Mutating a nanobody against a DUF5348 protein

The target is a DUF5348 domain-containing protein from Eubacteriales.

Target sequence: MKIGFLQKREDGRFELQDENGNYITYFTSGEPIEIFVEGYGWVTGRVEYSDNYGGYYFYNSEGRHRSLYNGIKARCN

Starting nanobody, numbered sequentially along its chain: EVQLVESGGGLVQAGGSLRLSCAASGFISSFAVMTWYRQAPGKEREWVAAIEGSGSAYYADSVKGRFTISRDNSKNTVYLQMNSLKPEDTAVYYCNVDDFRVPGSSGNYWGQGTQVTVSS

The two are predicted to dock like this:
């Protein structure tokens, strides 16, 4: 399980960085991700693309949508 | 049913300031994430800023140091203070709320938008 913080690239995709800012991996449409939601905990879902979010966002099987932005704590396998 | 209403947009000269408000008509939990987006004609929608229930705020690089997001949970309202405005800031500004504590999985809401026009 890789854990880090999201950072948006110039191409609009998010990458996962460690606490020192070192690259770990990146995400594109359909790839699984877990994000830490304040007051709720870790939530499983995937990265998807939508014009409504101006790019990549979080979506899951419960139908939840979430903005993605720099500094979100995330993890993946 | 929750409705989001943005207000505070208008026409302003470059270098000026505006304060946008986004008020929710119903209950929003204190843990909801509130976000501003903007969209200029013919362009993709762009994330601008987000504020978490703790008050932690996040900004797009293009607005850092000029815009400040804040929230008043007692009024179910998020604000965007926009200073040192540039013509490139011209857009419709949209409010978005993601409230993971809302039962039934649909705690995501969008407002109708408010127009900001910055003349040079």
């Amino acid at each position: 399980m890789k854990i880090g913080f999201l950072q948006k690239r110039e191409d609009g995709r998010f990458e996962l960085q460690d606490e020192n800012g070192n690259y770990i991996t990146y995400f594109t449409s359909g790839e699984p991700i877990e994000i830490f939601v304040e007051g709720y905990g870790w939530v499983t879902g995937r990265v998807e693309y939508s014009d409504n979010y101006g790019g990549y966002y979080f979506y899951n099987s419960e139908g939840r949508h979430r903005s993605l932005y720099n500094g979100i704590k995330a993890r993946c396998n | 049913e929750v409705q989001l209403v943005e207000s505070g947009g208008g026409l302003v000269q470059a270098g000026g300031s505006l304060r946008l408000s986004c008020a929710a008509s119903g209950f929003i939990s204190s843990f909801a994430v509130m976000t501003w987006y903007r969209q200029a004609p013919g362009k993709e929608r762009e994330w601008v800023a987000a504020i978490e229930g703790s008050g932690s705020a996040y900004y797009a690089d293009s607005v850092k140091g000029r815009f400040t997001i804040s929230r008043d949970n007692s009024k179910n309202t998020v604000y965007l203070q926009m200073n040192s405005l540039k013509p490139e800031d011209t857009a419709v500004y949209y409010c978005n709320v993601d409230d993971f504590r809302v039962p039934g999985s649909s705690g995501n809401y969008w407002g109708q938008g408010t127009q900001v026009t910055v003349s040079s």

Every structure and effect on binding here is a computed estimate, not a measurement.

Problem. The binder's Tyr58 in CDR2 rests against target Tyr69, and Phe100 in CDR3 against target Val37, Tyr40, Val43, Arg64 and Arg66. Explain what glycine in place of Tyr58 and isoleucine in place of Phe100 do to predicted binding.

Solution. They impair it greatly, so the starting design remains the running best. Gly58 hardly reaches target Tyr69, and Ile100 loses target Arg66. Removing either ring could be responsible.

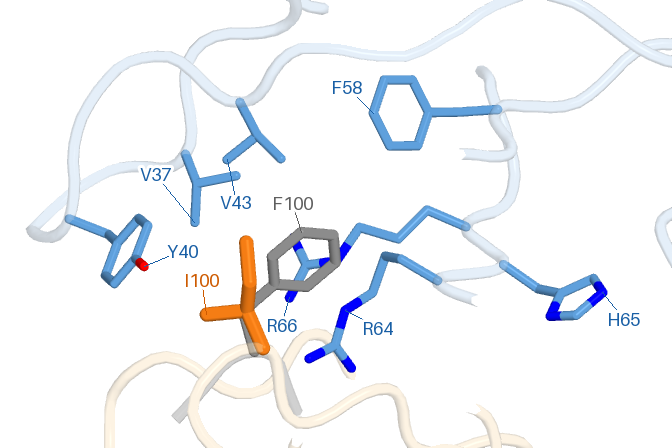
Isoleucine in place of Phe100 near target Val37, Tyr40, Val43, Arg64 and Arg66, with the old side chain gray, the new one orange and target residues blue. These views use one predicted model apiece and draw its polar contacts as dashes; the text counts only contacts that most of the models share.

Problem. Val33 in CDR1 contacts target Arg66 and Tyr69, while Arg101 in CDR3 hydrogen-bonds to the backbone of target Gly39. Describe the change in predicted affinity with alanine in place of Val33 and glycine in place of Arg101.

Solution. Predicted affinity rises, and both mutations are kept. Each residue loses contact, although the binder's Asp98 now meets target His65. The contacts hardly explain the gain; perhaps removing a positive charge near target Arg64 helps.

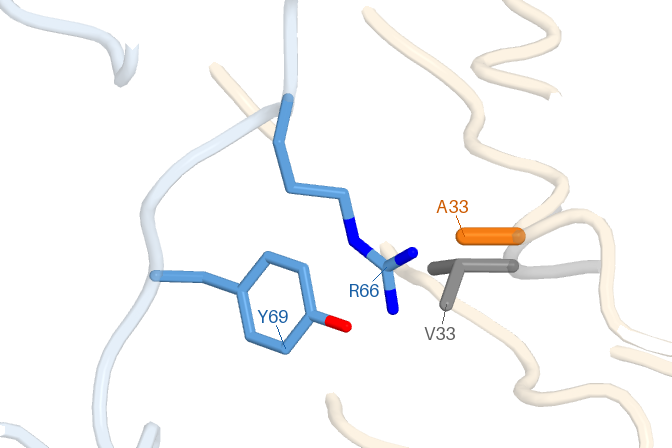
Alanine in place of Val33, with target Arg66 and Tyr69.

Problem. Tyr58 lies on target Tyr69, and Gly101 grazes target Tyr40 and Arg64. With phenylalanine in place of Tyr58 and proline in place of Gly101, is the variant expected to bind less well than the running best?

Solution. No, comparable binding is expected, and neither is kept. Phe58 preserves the ring contact. Pro101 leans on target Arg64 while the binder's Phe100 loses target Val37, possibly an even trade.

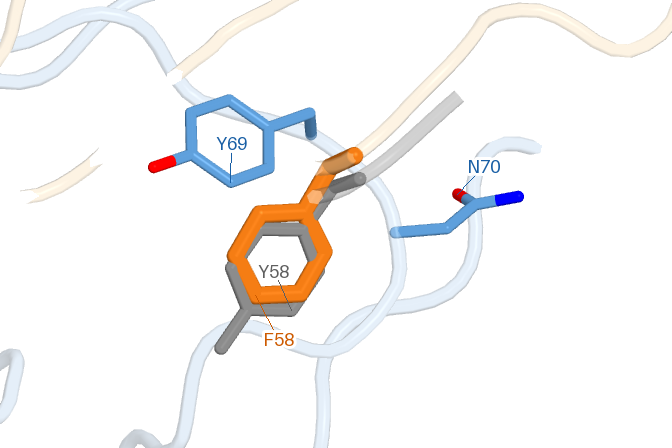
Phenylalanine in place of Tyr58, with target Tyr69 and Asn70.

Problem. Will phenylalanine in place of Tyr58 alone, against target Tyr69, let the modelled binder engage more strongly?

Solution. No, about as strongly, so tyrosine stays. The ring still meets target Tyr69, suggesting that the hydroxyl contributes little.

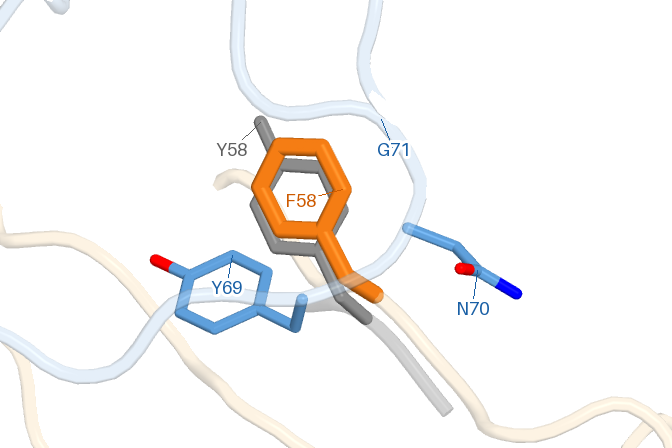
Phenylalanine in place of Tyr58, with target Tyr69, Asn70 and Gly71.

Problem. Phe31 in CDR1 touches target Glu38 and Gly39, and the backbone of Val102 in CDR3 hydrogen-bonds to target Arg64. Explain what leucine in place of Phe31 and threonine in place of Val102 do to predicted binding.

Solution. They enhance it, and both join the running best. Leu31 lies against target Gly39 and Tyr40. Thr102 retains the backbone bond, and the binder's Asp99 backbone also bonds to target Arg64. A better fit of either loop could account for the gain.

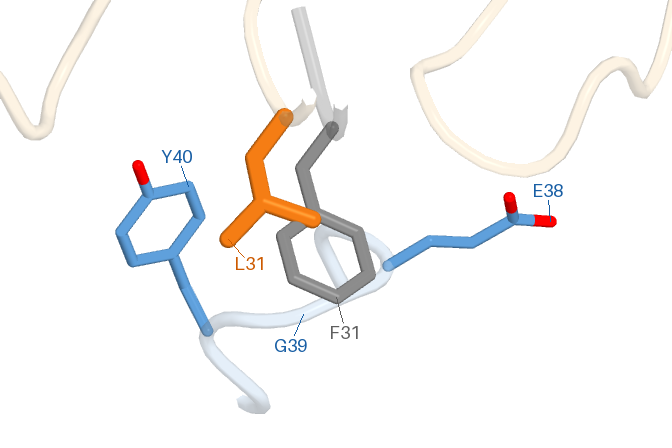
Leucine in place of Phe31, with target Glu38, Gly39 and Tyr40.

Problem. Ser54 in CDR2 hydrogen-bonds to target Glu38. Asn108 in CDR3 hydrogen-bonds to target Tyr53 and touches target His65. How does predicted affinity change with arginine in place of Ser54 and valine in place of Asn108?

Solution. Predicted affinity falls, and both are dropped. Despite its opposite charge, Arg54 bonds to target Glu38 only through its backbone. Val108 retains target His65 but cannot bond to target Tyr53. Either lost side-chain bond may matter.

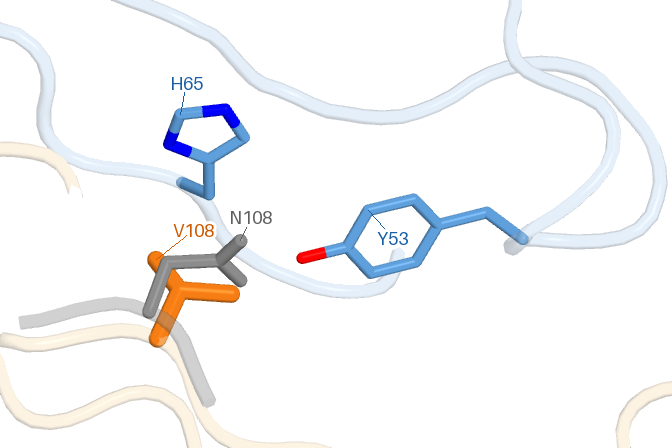
Valine in place of Asn108, with target Tyr53 and His65.

Problem. In CDR3, Asp98 hydrogen-bonds to target Tyr53, Arg66 and Ser67 and touches target His65, while Asp99 bonds through its backbone to target Arg64. Is weaker binding predicted with glutamine in place of Asp98 and tryptophan in place of Asp99?

Solution. Yes, weaker binding is predicted, so both aspartates stay. Gln98 bonds only to target Ser67, Trp99 finds no stable partner, and the binder shifts position. The larger side chains probably fit this stretch poorly.

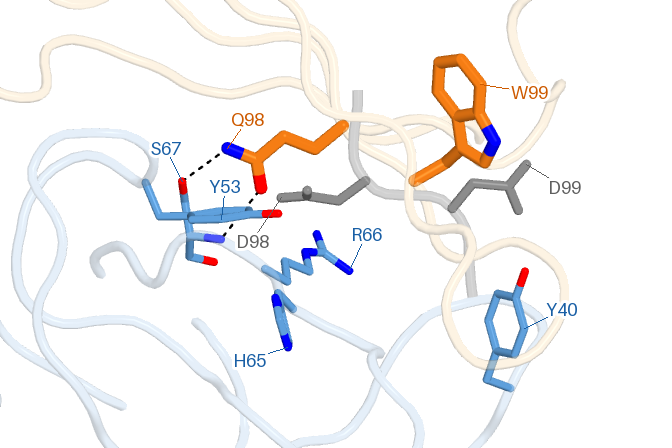
Glutamine in place of Asp98 and tryptophan in place of Asp99, with target Tyr40, Tyr53, His65, Arg66 and Ser67.

Problem. Asp98 and Asn108 both hydrogen-bond to target Tyr53 and touch target His65. Will glutamate in place of Asp98 and leucine in place of Asn108 let the modelled binder engage more strongly?

Solution. No, much less strongly, and neither is kept. Both bonds to target Tyr53 vanish, and the binder's framework Arg45 leaves target Asn52. Glu98 preserves the charge and bonds to target Ser67, so its extra length may be at fault, as may the nonpolar Leu108.

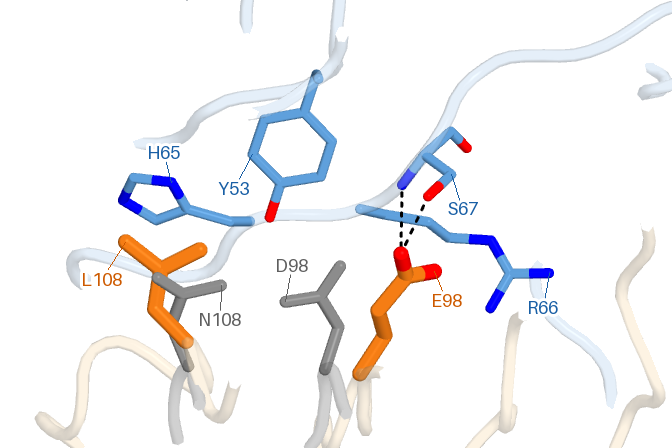
Glutamate in place of Asp98 and leucine in place of Asn108, with target Tyr53, His65, Arg66 and Ser67.

Problem. Leu31 contacts target Gly39 and Tyr40, and Tyr58 contacts target Tyr69. Explain what valine in place of Leu31 and leucine in place of Tyr58 do to predicted binding.

Solution. They impair it greatly and are discarded. The shorter Val31 only brushes its target neighbours. Leu58 reaches target Tyr69 and Gly71 but may be a poor substitute for a flat ring. Their effects cannot be separated here.

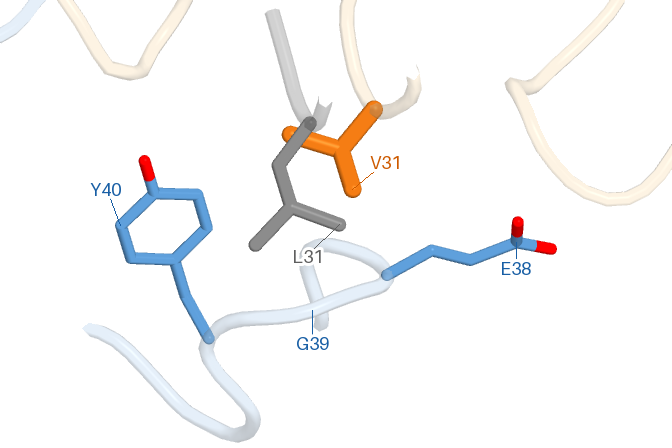
Valine in place of Leu31, with target Glu38, Gly39 and Tyr40.

Problem. Ser29 in CDR1 lightly touches target Tyr40. Describe the change in predicted affinity with proline in place of Ser29.

Solution. Predicted affinity falls sharply, so serine stays. Pro29 makes no lasting contact, and the binder's Asp98 loses target Tyr53 and His65. Proline restricts the backbone, so a distorted CDR1 may be disturbing CDR3.

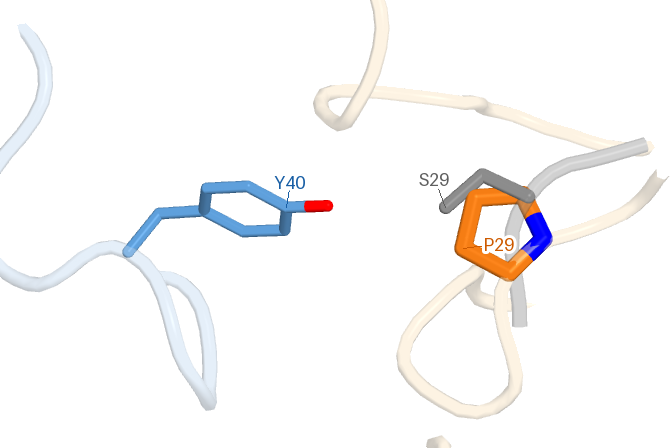
Proline in place of Ser29, with target Tyr40.

Problem. Thr35 in CDR1 grazes target Ser67, and Gly107 in CDR3 grazes target Arg64. Is weaker binding expected with isoleucine in place of Thr35 and serine in place of Gly107?

Solution. Yes, weaker binding is expected, and both are dropped. Ile35 presses on target Ser67 and Ser107 skims target Arg64 and His65, but the binder's Asp98 again loses target Tyr53 and His65. Added bulk at either position may displace it.

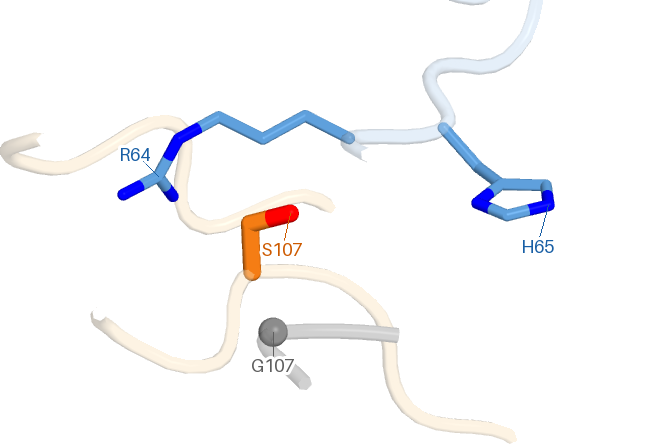
Serine in place of Gly107, with target Arg64 and His65.

Problem. Ala33 now sits against target Arg66. Will leucine in place of Ala33 let the modelled binder engage more strongly?

Solution. Yes, more strongly, and leucine joins the running best. It spans target Arg66, Ser67 and Tyr69, probably filling space that alanine leaves empty. The binder's Gly53 and Ser54 gain backbone bonds to target Glu38, and its Asn96 bonds to target Ser67, although its Glu52 loses a salt bridge with target Arg66.

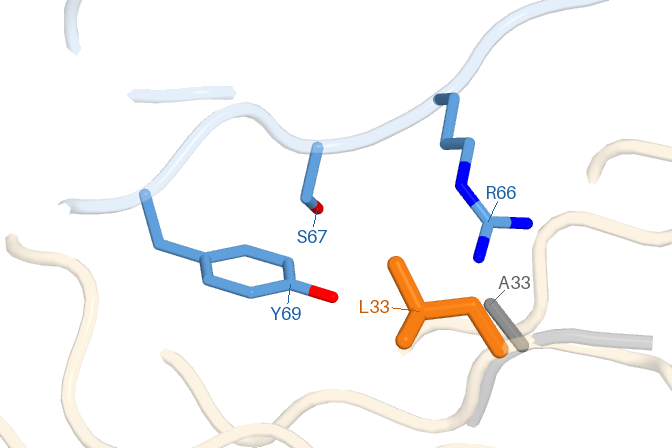
Leucine in place of Ala33, with target Arg66, Ser67 and Tyr69.

Problem. Leu33 contacts target Arg66, Ser67 and Tyr69, while Pro103 in CDR3 brushes target Arg64. Explain what isoleucine in place of Leu33 and histidine in place of Pro103 do to predicted binding.

Solution. They impair it greatly, and neither is kept. Ile33 retains only target Arg66, perhaps because it branches closer to the backbone. His103 adds no contact, and the binder's Ser106 loses its backbone bond to target Arg64, so a loosened CDR3 could also contribute.

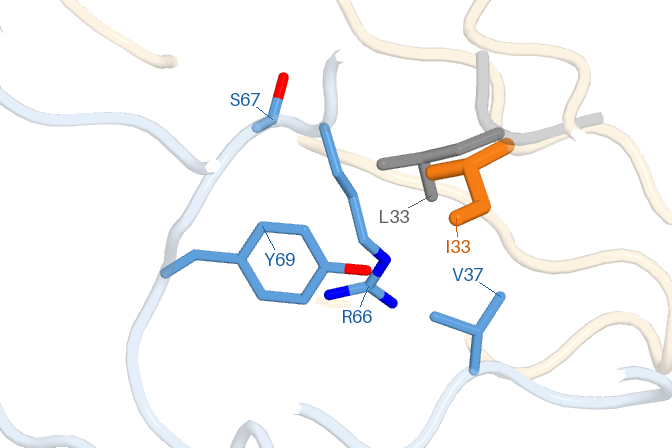
Isoleucine in place of Leu33, with target Val37, Arg66, Ser67 and Tyr69.

Problem. The Gly101 backbone now hydrogen-bonds to target Tyr40, and Asn108 to target Tyr53. How does predicted affinity change with phenylalanine in place of Gly101 and histidine in place of Asn108?

Solution. Predicted affinity holds steady, leaving the running best unchanged. Both bonds go, but Phe101 nestles against target Val37 and Tyr40, and His108 still touches target His65. New packing may offset the lost bonds.

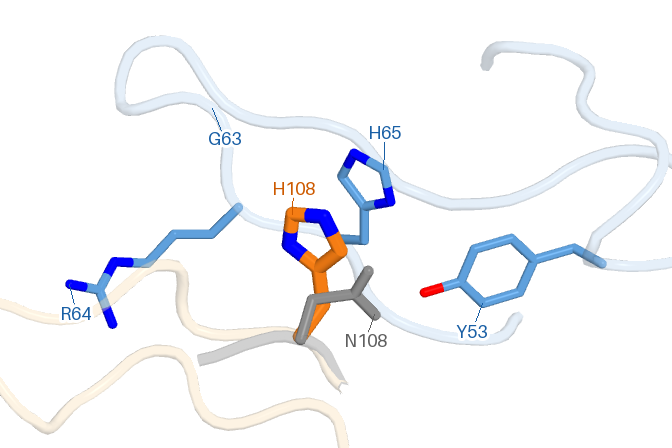
Histidine in place of Asn108, with target Tyr53, Gly63, Arg64 and His65.

Problem. Asp98 bonds to target Tyr53 and Ser67 and lies against target His65 and Arg66. Is weaker binding predicted with serine in place of Asp98?

Solution. No, comparable binding is predicted, and aspartate stays. Ser98 bonds to the backbone of target His65 and still touches target Arg66. Given the glutamine and glutamate variants, a short polar side chain seems to matter more than charge.

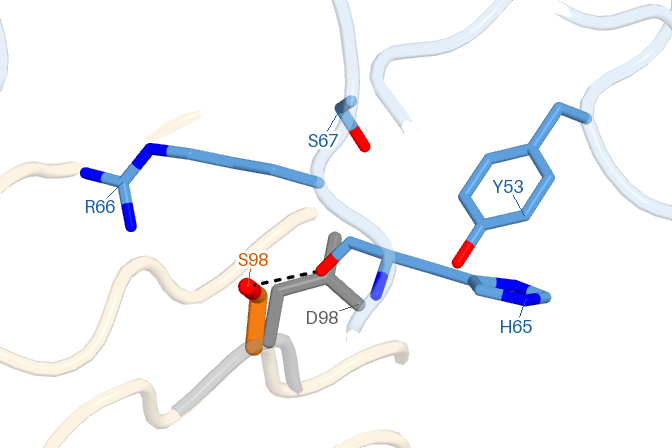
Serine in place of Asp98, with target Tyr53, His65, Arg66 and Ser67.

Problem. Leu31 rests on target Gly39 and Tyr40, and the Gly101 backbone bonds to that same tyrosine. Will glycine in place of Leu31 and serine in place of Gly101 let the modelled binder engage more strongly?

Solution. No, less strongly, and both are dropped. Gly31 loses its packing, and Ser101 only skims target Tyr40. Other variants tolerate replacements at 101, making the missing leucine the likelier, though unproven, cause.

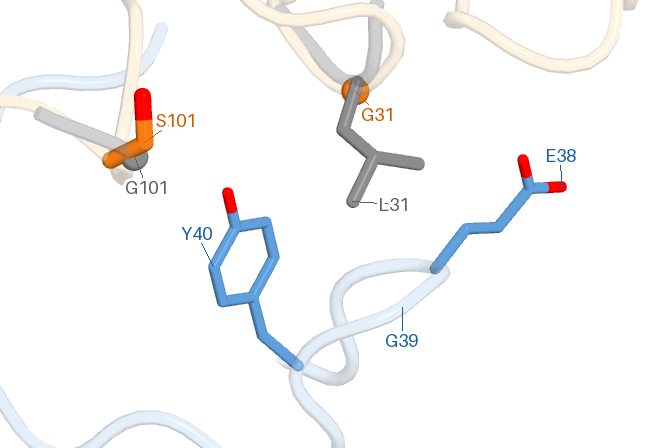
Glycine in place of Leu31 and serine in place of Gly101, with target Glu38, Gly39 and Tyr40.

Problem. Tyr58 lies against target Tyr69. Explain what isoleucine in place of Tyr58 does to predicted binding.

Solution. It impairs it greatly, so tyrosine stays. Ile58 still touches target Tyr69, but the binder's framework Tyr37 loses target Tyr53 and Ser67, and its Leu31 loses target Tyr40. Since phenylalanine is tolerated, an aromatic ring probably helps seat the binder.

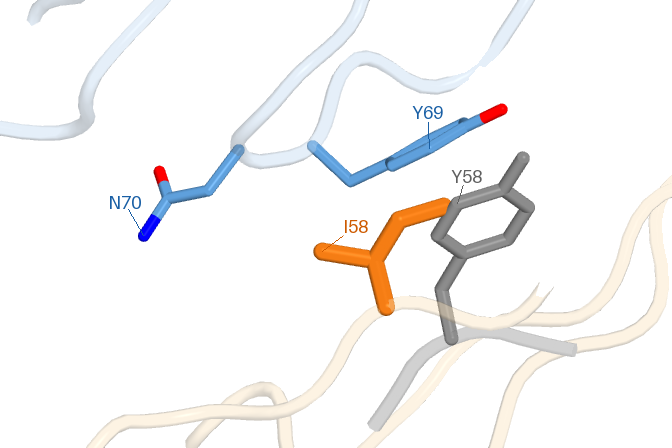
Isoleucine in place of Tyr58, with target Tyr69 and Asn70.

Problem. Glu52 in CDR2 hydrogen-bonds to target Tyr69 and sits near the like-charged target Glu38. Describe the change in predicted affinity with aspartate in place of Glu52.

Solution. Predicted affinity falls sharply, so glutamate stays. Asp52 seems too short to bond to target Tyr69 yet remains near target Glu38, which also loses its bond to the binder's Gly53 backbone.

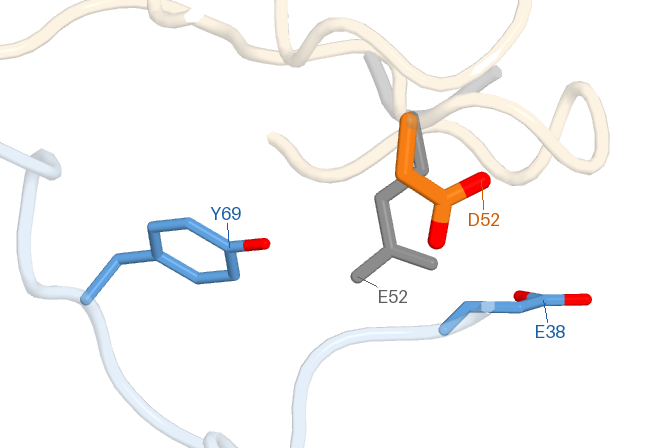
Aspartate in place of Glu52, with target Glu38 and Tyr69.

The best design has leucine in place of both Phe31 and Val33, glycine in place of Arg101 and threonine in place of Val102. It is predicted to bind far better than the start, with a confidently modelled interface.

Final sequence: EVQLVESGGGLVQAGGSLRLSCAASGFISSLALMTWYRQAPGKEREWVAAIEGSGSAYYADSVKGRFTISRDNSKNTVYLQMNSLKPEDTAVYYCNVDDFGTPGSSGNYWGQGTQVTVSS

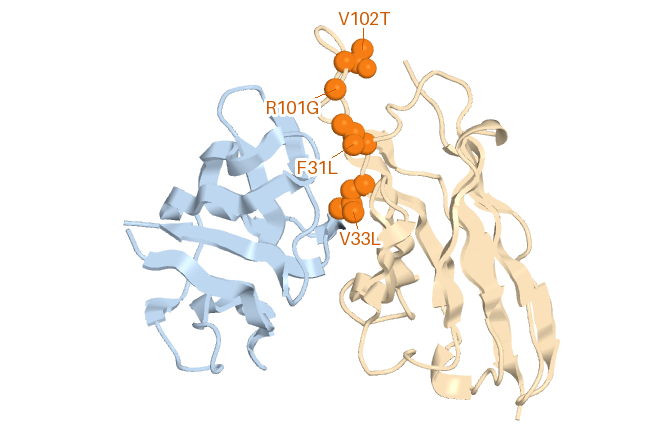
The final complex, with the target pale blue, the binder pale orange and side chains differing from the start as orange spheres.

The predictions favor a binder that surrounds target Tyr69 with leucine at 33, glutamate at 52 and an aromatic ring at 58. They favor a short polar residue at 98 beside target His65 and Arg66. Less certainly, since these positions change only in pairs, they favor leucine at 31 against target Gly39 and Tyr40, phenylalanine at 100 among target Val37, Tyr40 and Val43, and a polar residue at 108. The best model also has CDR3 backbone bonds to target Arg64, with the binder's framework Tyr37, Arg45 and Trp110 covering target Asn52 and Tyr53.

The predictions disfavor proline at 29, aspartate at 52 and isoleucine at 58. Paired mutations also caution against other nonaromatic residues at 58, smaller ones at 31, isoleucine at 33, longer side chains at 98 and nonpolar ones at 108.